Reading an antibody interface with a DUF2624 protein

The starting design is an antibody Fv modelled against a largely helical face of a DUF2624 domain-containing protein from Bacillaceae. Every structure and binding effect here comes from evaluating computer-built interfaces, not from measurement.

Target: MKIVQQIVNKKVNNITPKELLKYSKQYNIPITDQQAHTLVSVIRQQPVNIYNLEERRNLIKQIAQVTDRETARRVNELFQQLM

Starting design: VH: QVQLVQSGAEVKKPGSSVKVSCKASGGTYNNYYIGWVRQAPGQGLEWVGSVLRSKGTANYARKFQGRVTITADKSSNIAYMELTSLRFEDTAVYYCARQFEDYVWPPGQVYLEDMDVWGQGTTVTVSS VL: QSALTQPPSASGSPGQSVTISCTGTYNDIGKHDYVSWYQQHAGKVPKLMIFEVDLRSSGVPDRFSGSKSGNTASLTVSGLQAEDEADYYCSSWDISLGETVFGGGTKLTVL

Co-folded model of the target and the binder:
């Protein structure tokens, strides 16, 4: 795994609800405070390597269940920009 | 909150063409396919093809290749399905539906998912 | 003729469970998880019930569940109710053809 990828994964896996809400506003992908806490809990239970296709796909599905399918697709588009 | 509204019923003669419209409204995320599914009287569902709204690229079922053209006008949010050389067996209800692509899958392959929002259907009757 | 094979009919009494099968190939159901189920009442548009094998669409009660094993997907309707009487279609993506494929449909009757 490249050093850049390790840094990005570390940021994703250690994200806080406050940081997630900040990014949601920055990228105009609105989520509620409750959704932010639920998503962080999901990530803490199963840390993700977003550069692994199956792990990213699983995370995107969980985001869709917590929010909606449109929000999850917007988040996946952001992950693809990091690749 | 996405809604799909289709054009009205059509009665056509064999050998002619029909063009059905599907207008998408309500929603801000527009990066999805409009799929077309038909259902002949008393029969099951049959996929005709799908078009990516943002690029206008289309996929067709091989059964309809050469007779169908599926297009999208991004500025109006209207997709169209045109079926030519109509036959009696083309009598059916034609549905449009929102269909997402799973683009987490490897690049260069189009993998289309389920259809979660459906239009009301357009009855096309082919008779002499 | 449909790409996915479903029984043409199924039935059960209120409160019972019914399972509808959908058999495809290693190019569709056996290859990936893009398996969905649609409910269609007479004269109505189809409604997405289950997607990605086992995920319920919004507003679908938890008595509808999905699964797959090998090339066969299954829809189970537990606690059968009169309003469950409808046609049910399975669907998948055939990677070899590059097409969305449907089963022939199963007419579910509540006795």
């Amino acid at each position: 795994m490249k050093i850049v990828q390790q840094i990005v994964n570390k940021k994703v896996n250690n994200i806080t609800p406050k940081e997630l809400l900040k990014y949601s506003k920055q990228y105009n992908i609105p989520i509620t405070d409750q959704q932010a806490h639920t998503l962080v809990s999901v990530i803490r239970q199963q840390p993700v390597n977003i550069y692994n296709l199956e792990e990213r796909r699983n995370l995107i599905k969980q985001i869709a269940q917590v929010t909606d399918r449109e929000t999850a697709r917007r988040v996946n588009e952001l992950f693809q920009q990091l690749m | 909150q996405v809604q799909l509204v289709q054009s009205g019923a059509e009665v056509k003669k064999p050998g002619s063409s029909v063009k059905v419209s599907c207008k998408a409204s309500g929603g801000t995320y527009n990066n999805y396919y409009i799929g077309w599914v038909r259902q002949a009287p008393g029969q099951g569902l049959e996929w005709v093809g799908s078009v990516l709204r943002s690029k206008g690229t289309a996929n067709y079922a091989r059964k309809f290749q050469g007779r169908v053209t599926i297009t999208a006008d991004k500025s109006s949010n209207i997709a169209y399905m045109e079926l030519t050389s109509l036959r009696f067996e083309d009598t059916a209800v034609y549905y449009c539906a929102r269909q997402f692509e799973d683009y987490v899958w490897p690049p260069g392959q189009v993998y289309l998912e389920d259809m979660d929002v459906w239009g009301q259907g357009t009855t096309v009757t082919v008779s002499s | 003729q449909s790409a996915l094979t479903q029984p043409p009919s199924a039935s059960g009494s209120p409160g019972q469970s019914v399972t509808i099968s959908c058999t495809g190939t290693y190019n569709d159901i056996g290859k990936h998880d893009y398996v969905s189920w649609y409910q269609q009442h007479a004269g109505k548009v189809p409604k997405l019930m289950i997607f990605e094998v086992d995920l319920r669409s919004s507003g679908v009660p938890d008595r509808f569940s999905g699964s797959k094993s090998g090339n066969t997907a299954s829809l189970t309707v537990s606690g059968l109710q009169a309003e469950d009487e409808a046609d049910y279609y399975c669907s998948s993506w055939d990677i070899s053809l590059g097409e969305t494929v449907f089963g022939g449909g199963t007419k579910l009757t509540v006795l």

Numbering is sequential along each chain. Binder residues are marked heavy or light, and unmarked ones belong to the target. In CDR-H3, heavy E113, D114 and D116 form salt bridges with target R69, while heavy F100 packs against target R69 and R73. In CDR-H1, heavy Y29 and N31 hydrogen-bond to target E77. Heavy D102 and light E52 pair with target R57. Each step modifies the incumbent, the best design so far.

Q: Can I order heavy V104L with heavy D116Y without worrying about losing binding?

A: No, predicted binding drops. In the incumbent, heavy V104 packs against target L53 and R57, and heavy D116 pairs with R69. Extra bulk or lost charge could be responsible, but the variant cannot be placed reliably.

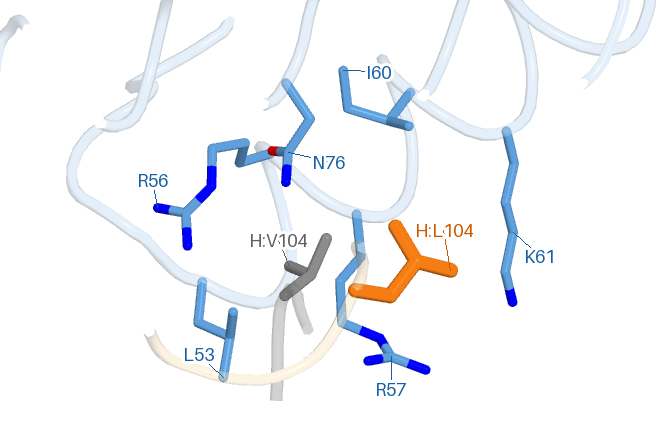
Heavy V104L near target L53 and R57, with the old side chain gray, the new one orange and target residues blue. Only one of the repeated predictions is pictured each time, with dashes for its possible hydrogen bonds; a bond that most other predictions lack is treated as absent in the text.

Q: Would you expect heavy Y29V with light Y34T to help engage the target?

A: No, it should hinder engagement. Heavy Y29 lies across target E70, R73, R74 and E77, and light Y34 rests on R57. Smaller side chains probably cover less of this surface, though their placement is uncertain.

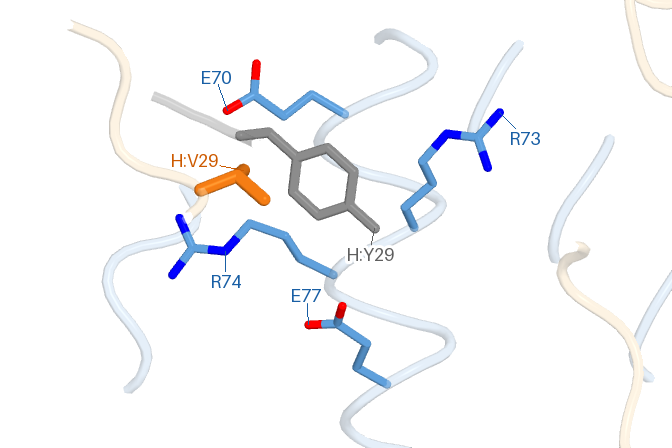
Heavy Y29V beside target E70, R73, R74 and E77.

Q: Is heavy Y29N with heavy D116K a stronger or weaker binder than the incumbent?

A: Weaker, by prediction. No dependable pose emerges, but asparagine lacks the broad ring of heavy Y29, and lysine puts positive charge where heavy D116 attracts target R69.

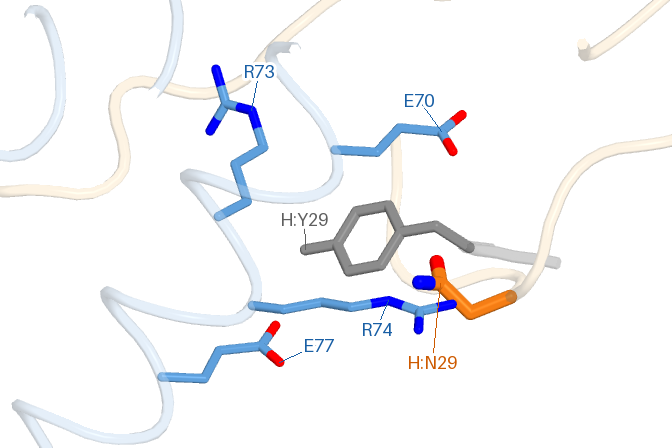
Heavy Y29N, overlaid on the earlier pose, near target E70, R73, R74 and E77.

Q: Is heavy D102N with heavy E113K an upgrade for binding?

A: No, it is a predicted downgrade. Heavy D102 pairs with target R57, and heavy E113 with R69 and R73. Neutralizing one acid and reversing the other plausibly weakens attraction to these arginines, although the new arrangement is unresolved.

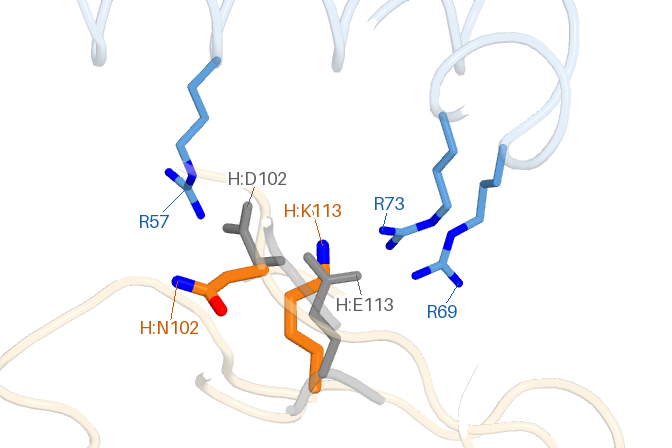
Heavy E113K and D102N, overlaid on the earlier pose, with target R57, R69 and R73.

Q: In which direction does heavy V104L with heavy D114E shift affinity?

A: Downward, in the model. Both replacements keep their chemistry but add length, so the fit against target L53 and R57, or the salt bridge to R69, may be sensitive to size. Without a trustworthy pose, that remains a guess.

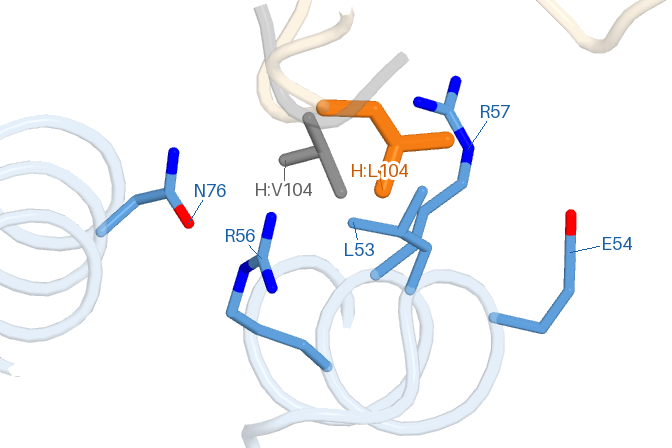
Heavy V104L near target L53, R56 and R57.

Q: Is light F51L with light E52M deleterious to binding?

A: Yes, it is predicted to be. Light F51, a framework residue, packs against target R69, and light E52 pairs with R57 and K61. The variant gives up a ring and a charge suited to basic neighbors, and its position is unclear.

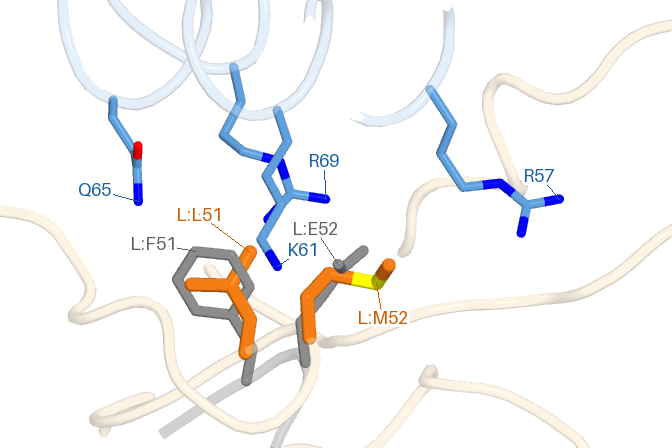
Light E52M and F51L with target R57, K61 and R69.

Q: Can I order heavy T28Y with heavy E101K without risking binding?

A: Yes, predicted binding improves, and this becomes the incumbent. Heavy T28 hydrogen-bonds to target R74, whereas the tyrosine packs against P30 and E70 and hydrogen-bonds to T71. Heavy K101 only grazes R73, losing a backbone hydrogen bond. Light L55 gains packing on K61, while light E52 loses its salt bridge to R57. The added packing may help, but neither replacement is isolated.

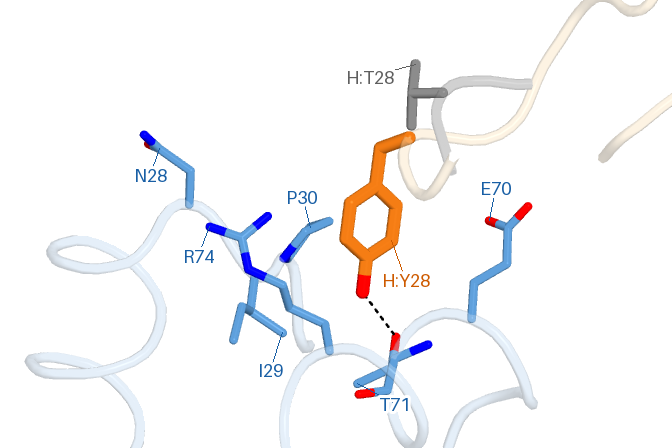
Heavy T28Y among target P30, E70, T71 and R74.

Q: Would you expect heavy F100L with heavy E113D to help engagement?

A: No, it should hinder it. Both original residues contact target R69 and R73. Leucine lacks a flat face for arginine to lie against, and aspartate has less reach, but the pose is too uncertain to confirm either explanation.

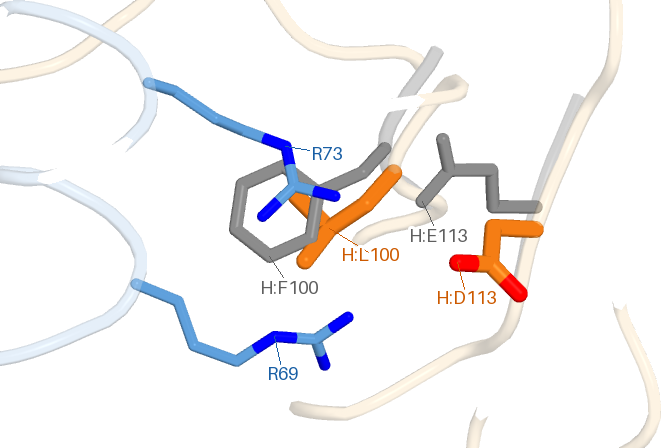
Heavy F100L and E113D beside target R69 and R73.

Q: Is heavy Y28T with light L55G stronger or weaker than the incumbent?

A: Much stronger, by prediction, and both are carried forward. The restored heavy T28 gives up the tyrosine's contacts and just brushes target N28, while light G55 loses most packing on K61. The pose shifts: heavy R98 and F100 gain packing on E70 and heavy D102 pairs with R73, while heavy Y29 and Y103 lose packing on R73. Smaller side chains may allow better seating, though the local contacts alone do not explain the gain.

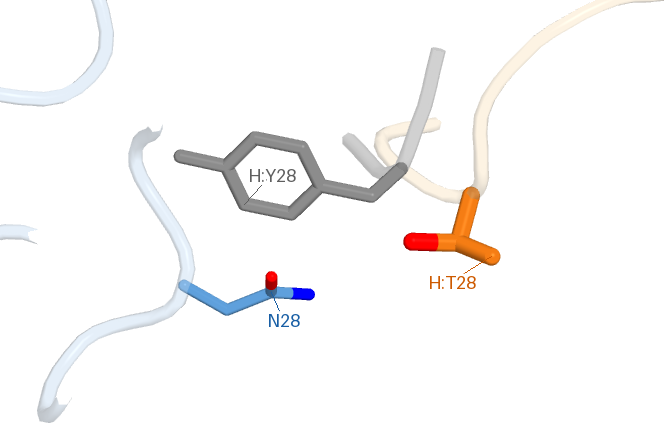
Heavy Y28T near target N28, with the old binder overlaid on the new pose.

Q: Is heavy K101A with light S58Q an upgrade?

A: No, it is a large predicted downgrade. Heavy K101 by now has a backbone hydrogen bond to target R73, which alanine keeps. Light S58 hydrogen-bonds to the T67 backbone, whereas glutamine only packs against T67 and D68. That lost bond may matter, as may the missing lysine.

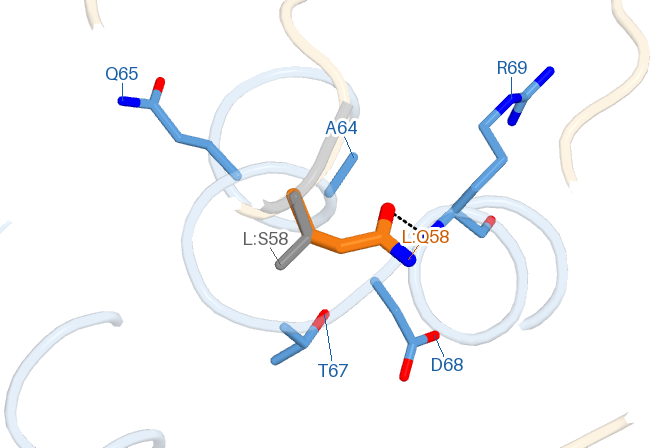
Light S58Q beside target T67 and D68.

Q: Which way does heavy D114S with light F51L move affinity?

A: Sharply downward, as computed. Heavy D114 pairs with target R69, and light F51 covers K61, A64 and R69. Removing both charge and ring probably undermines the hold on R69, though no reliable pose shows this.

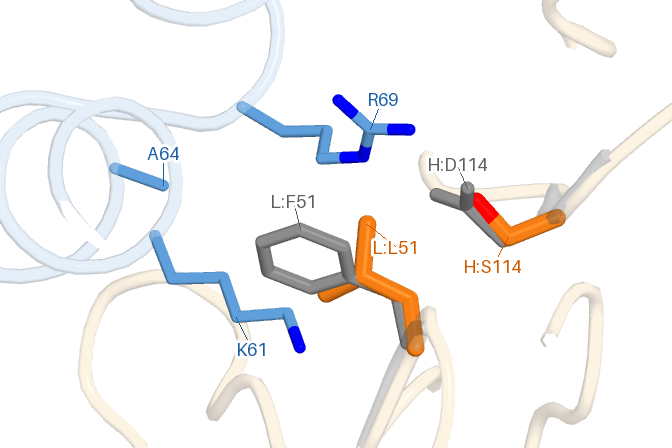
Light F51L and heavy D114S, overlaid on the earlier pose, with target K61, A64 and R69.

Q: Is heavy N31G with heavy D116E deleterious?

A: Yes, severely so in the prediction. Glycine has no side chain to keep heavy N31's hydrogen bond to target E77, and glutamate may fit poorly where heavy D116 now packs against R69. The variant's placement is doubtful.

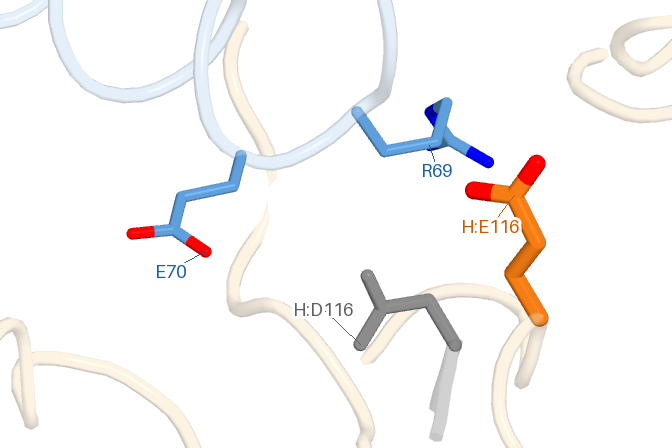
Heavy D116E near target R69 and E70.

Q: Can I order heavy D114S with light E52L and keep binding?

A: No, expected binding falls steeply. Heavy S114 offers target R69 a hydrogen bond in place of a salt bridge and packing. Light L52 keeps the backbone bond and packing at K61. Heavy D116 regains a salt bridge to R69, but heavy R98 loses packing on E70 and light F51 on A64. Removing acids from this basic patch is a plausible cause.

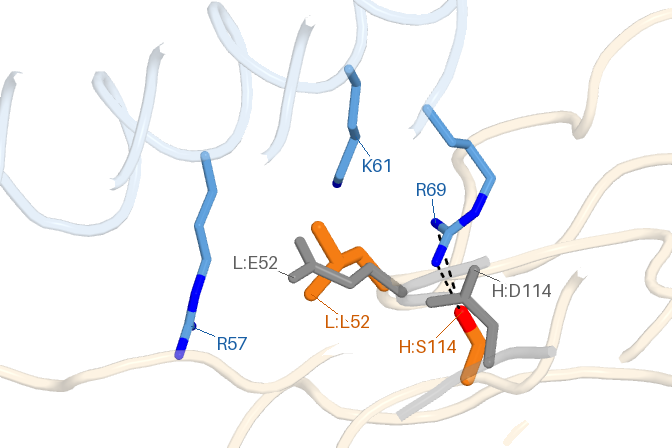
Light E52L and heavy D114S with target R57, K61 and R69.

Q: Would you expect heavy Y29F with heavy F100Y to help engagement?

A: No, it should hinder it. Heavy F29 keeps its packing and adds target R73, but loses the hydrogen bond to E77. Heavy Y100 exchanges packing on E70 for a bond to its backbone. The hydroxyl may be worth more at heavy position 29.

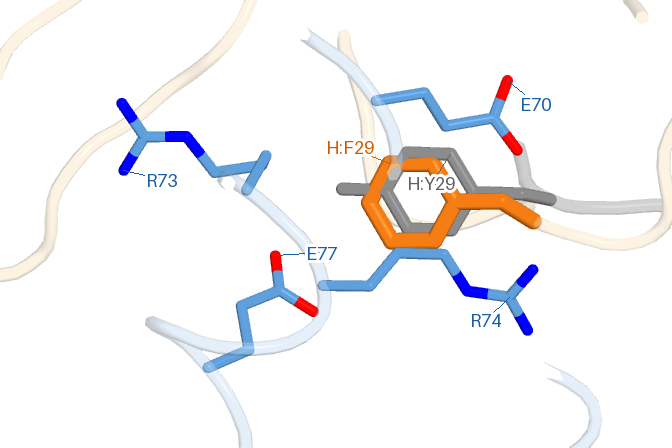
Heavy Y29F beside target E70, R73, R74 and E77.

Q: Is heavy Y103Q with heavy W105E stronger or weaker than the incumbent?

A: Stronger, by prediction, so it takes over. Heavy Y103 only skims target Q80. The glutamine packs against R73 and N76 and hydrogen-bonds to N76 and the R73 backbone, while its own backbone bonds to Q80. Heavy position 105 has no stable contact with either side chain. Light E52 gains a salt bridge to R69 and heavy V104 packs on L53, while heavy D102 lets go of R73 and Q80. The amide seems to suit this polar site, though the glutamate may also contribute.

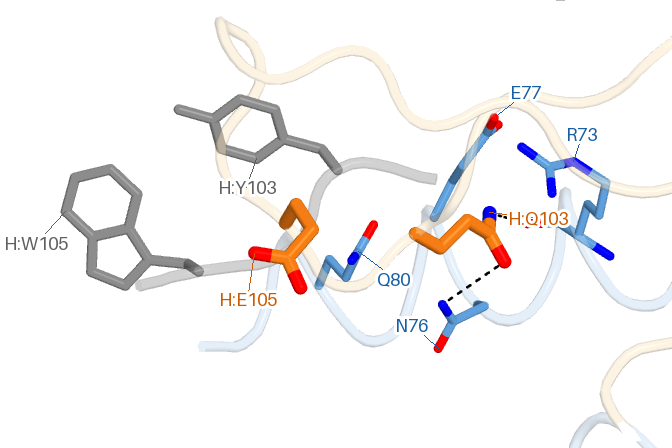
Heavy Y103Q and W105E near target R73, N76 and Q80, with the old binder overlaid on the new pose.

Q: Is heavy F100R with heavy K101G an upgrade?

A: No, it is a major predicted downgrade, with a different pose. Heavy R100 pairs with target E77, but loses the ring's packing on R69 and brings like charge close to R73, probably unfavorably. The backbone bond at heavy position 101 moves from R73 to Q80.

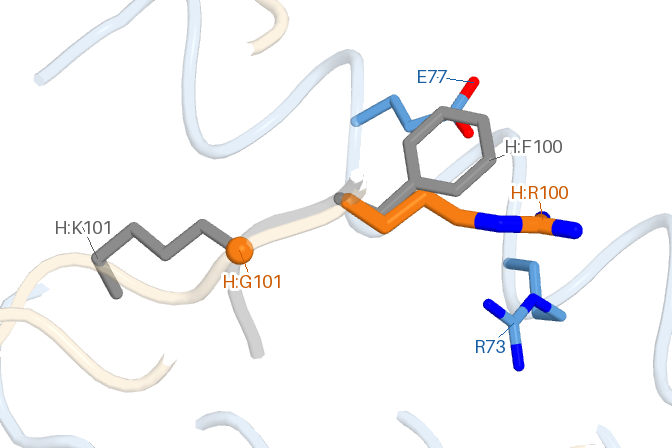
Heavy F100R and K101G near target R73 and E77, with the old binder overlaid on the new pose.

Q: In which direction does heavy D116Y with light R56S shift affinity?

A: Far downward, in the model. Heavy D116 packs against target R69 and light R56 against Q65. The variant sits differently, with heavy Y116 on Q34 and H37 and light S56 hardly reaching L21, suggesting that the original seating is disfavored.

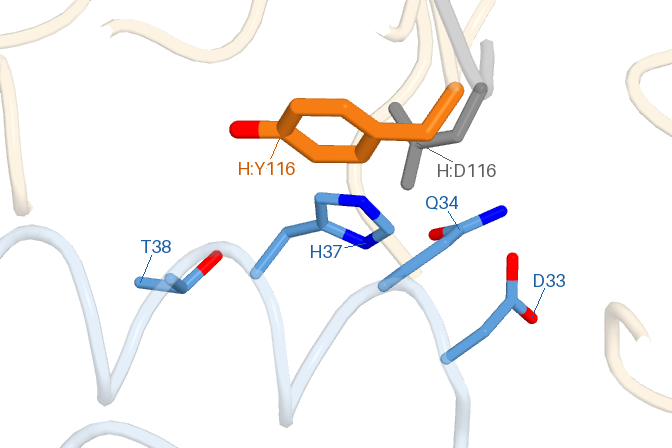
Heavy D116Y near target Q34 and H37, with the old binder overlaid on the new pose.

The best design overall carries heavy E101K, Y103Q and W105E and light L55G. It is predicted to bind far better than the start, with a confidently modelled interface.

Final design: VH: QVQLVQSGAEVKKPGSSVKVSCKASGGTYNNYYIGWVRQAPGQGLEWVGSVLRSKGTANYARKFQGRVTITADKSSNIAYMELTSLRFEDTAVYYCARQFKDQVEPPGQVYLEDMDVWGQGTTVTVSS VL: QSALTQPPSASGSPGQSVTISCTGTYNDIGKHDYVSWYQQHAGKVPKLMIFEVDGRSSGVPDRFSGSKSGNTASLTVSGLQAEDEADYYCSSWDISLGETVFGGGTKLTVL

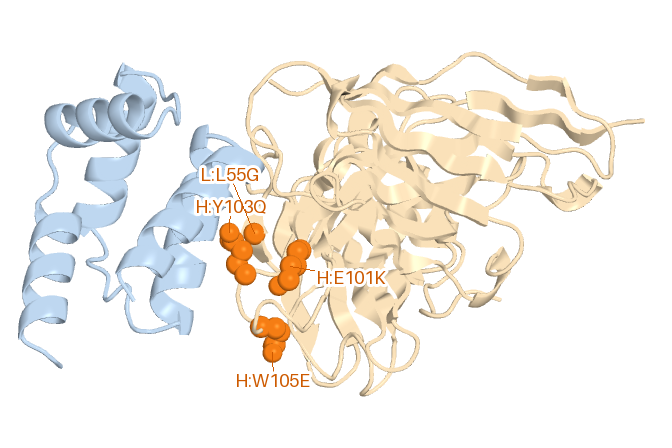
The final complex, with the target pale blue, the binder pale orange and side chains that differ from the start as orange spheres.

The predictions favor acids and aromatic rings around the target's basic residues. Target R69 is central, meeting heavy E113 and D114 and light E52 through charge, and heavy F100, heavy D116 and light F51 through packing. Light D33 and E52 pair with target R57, light D54 with K61, and heavy R98 with E70.

Around this core, they favor tyrosine at heavy 29 and asparagine at heavy 31 for target E77, glutamine at heavy 103 for R73 and N76, and compact valine at heavy 104 for L53 and R57. Small residues appear to suit heavy 28 and light 55, as does serine at light 58 beside the T67 backbone.

Avoid removing the acids or rings around target R69, or putting positive charge at heavy 100, 113 or 116. Even conservative replacements here accompany predicted losses. Because every step changes a pair of residues, each single-position preference remains an inference.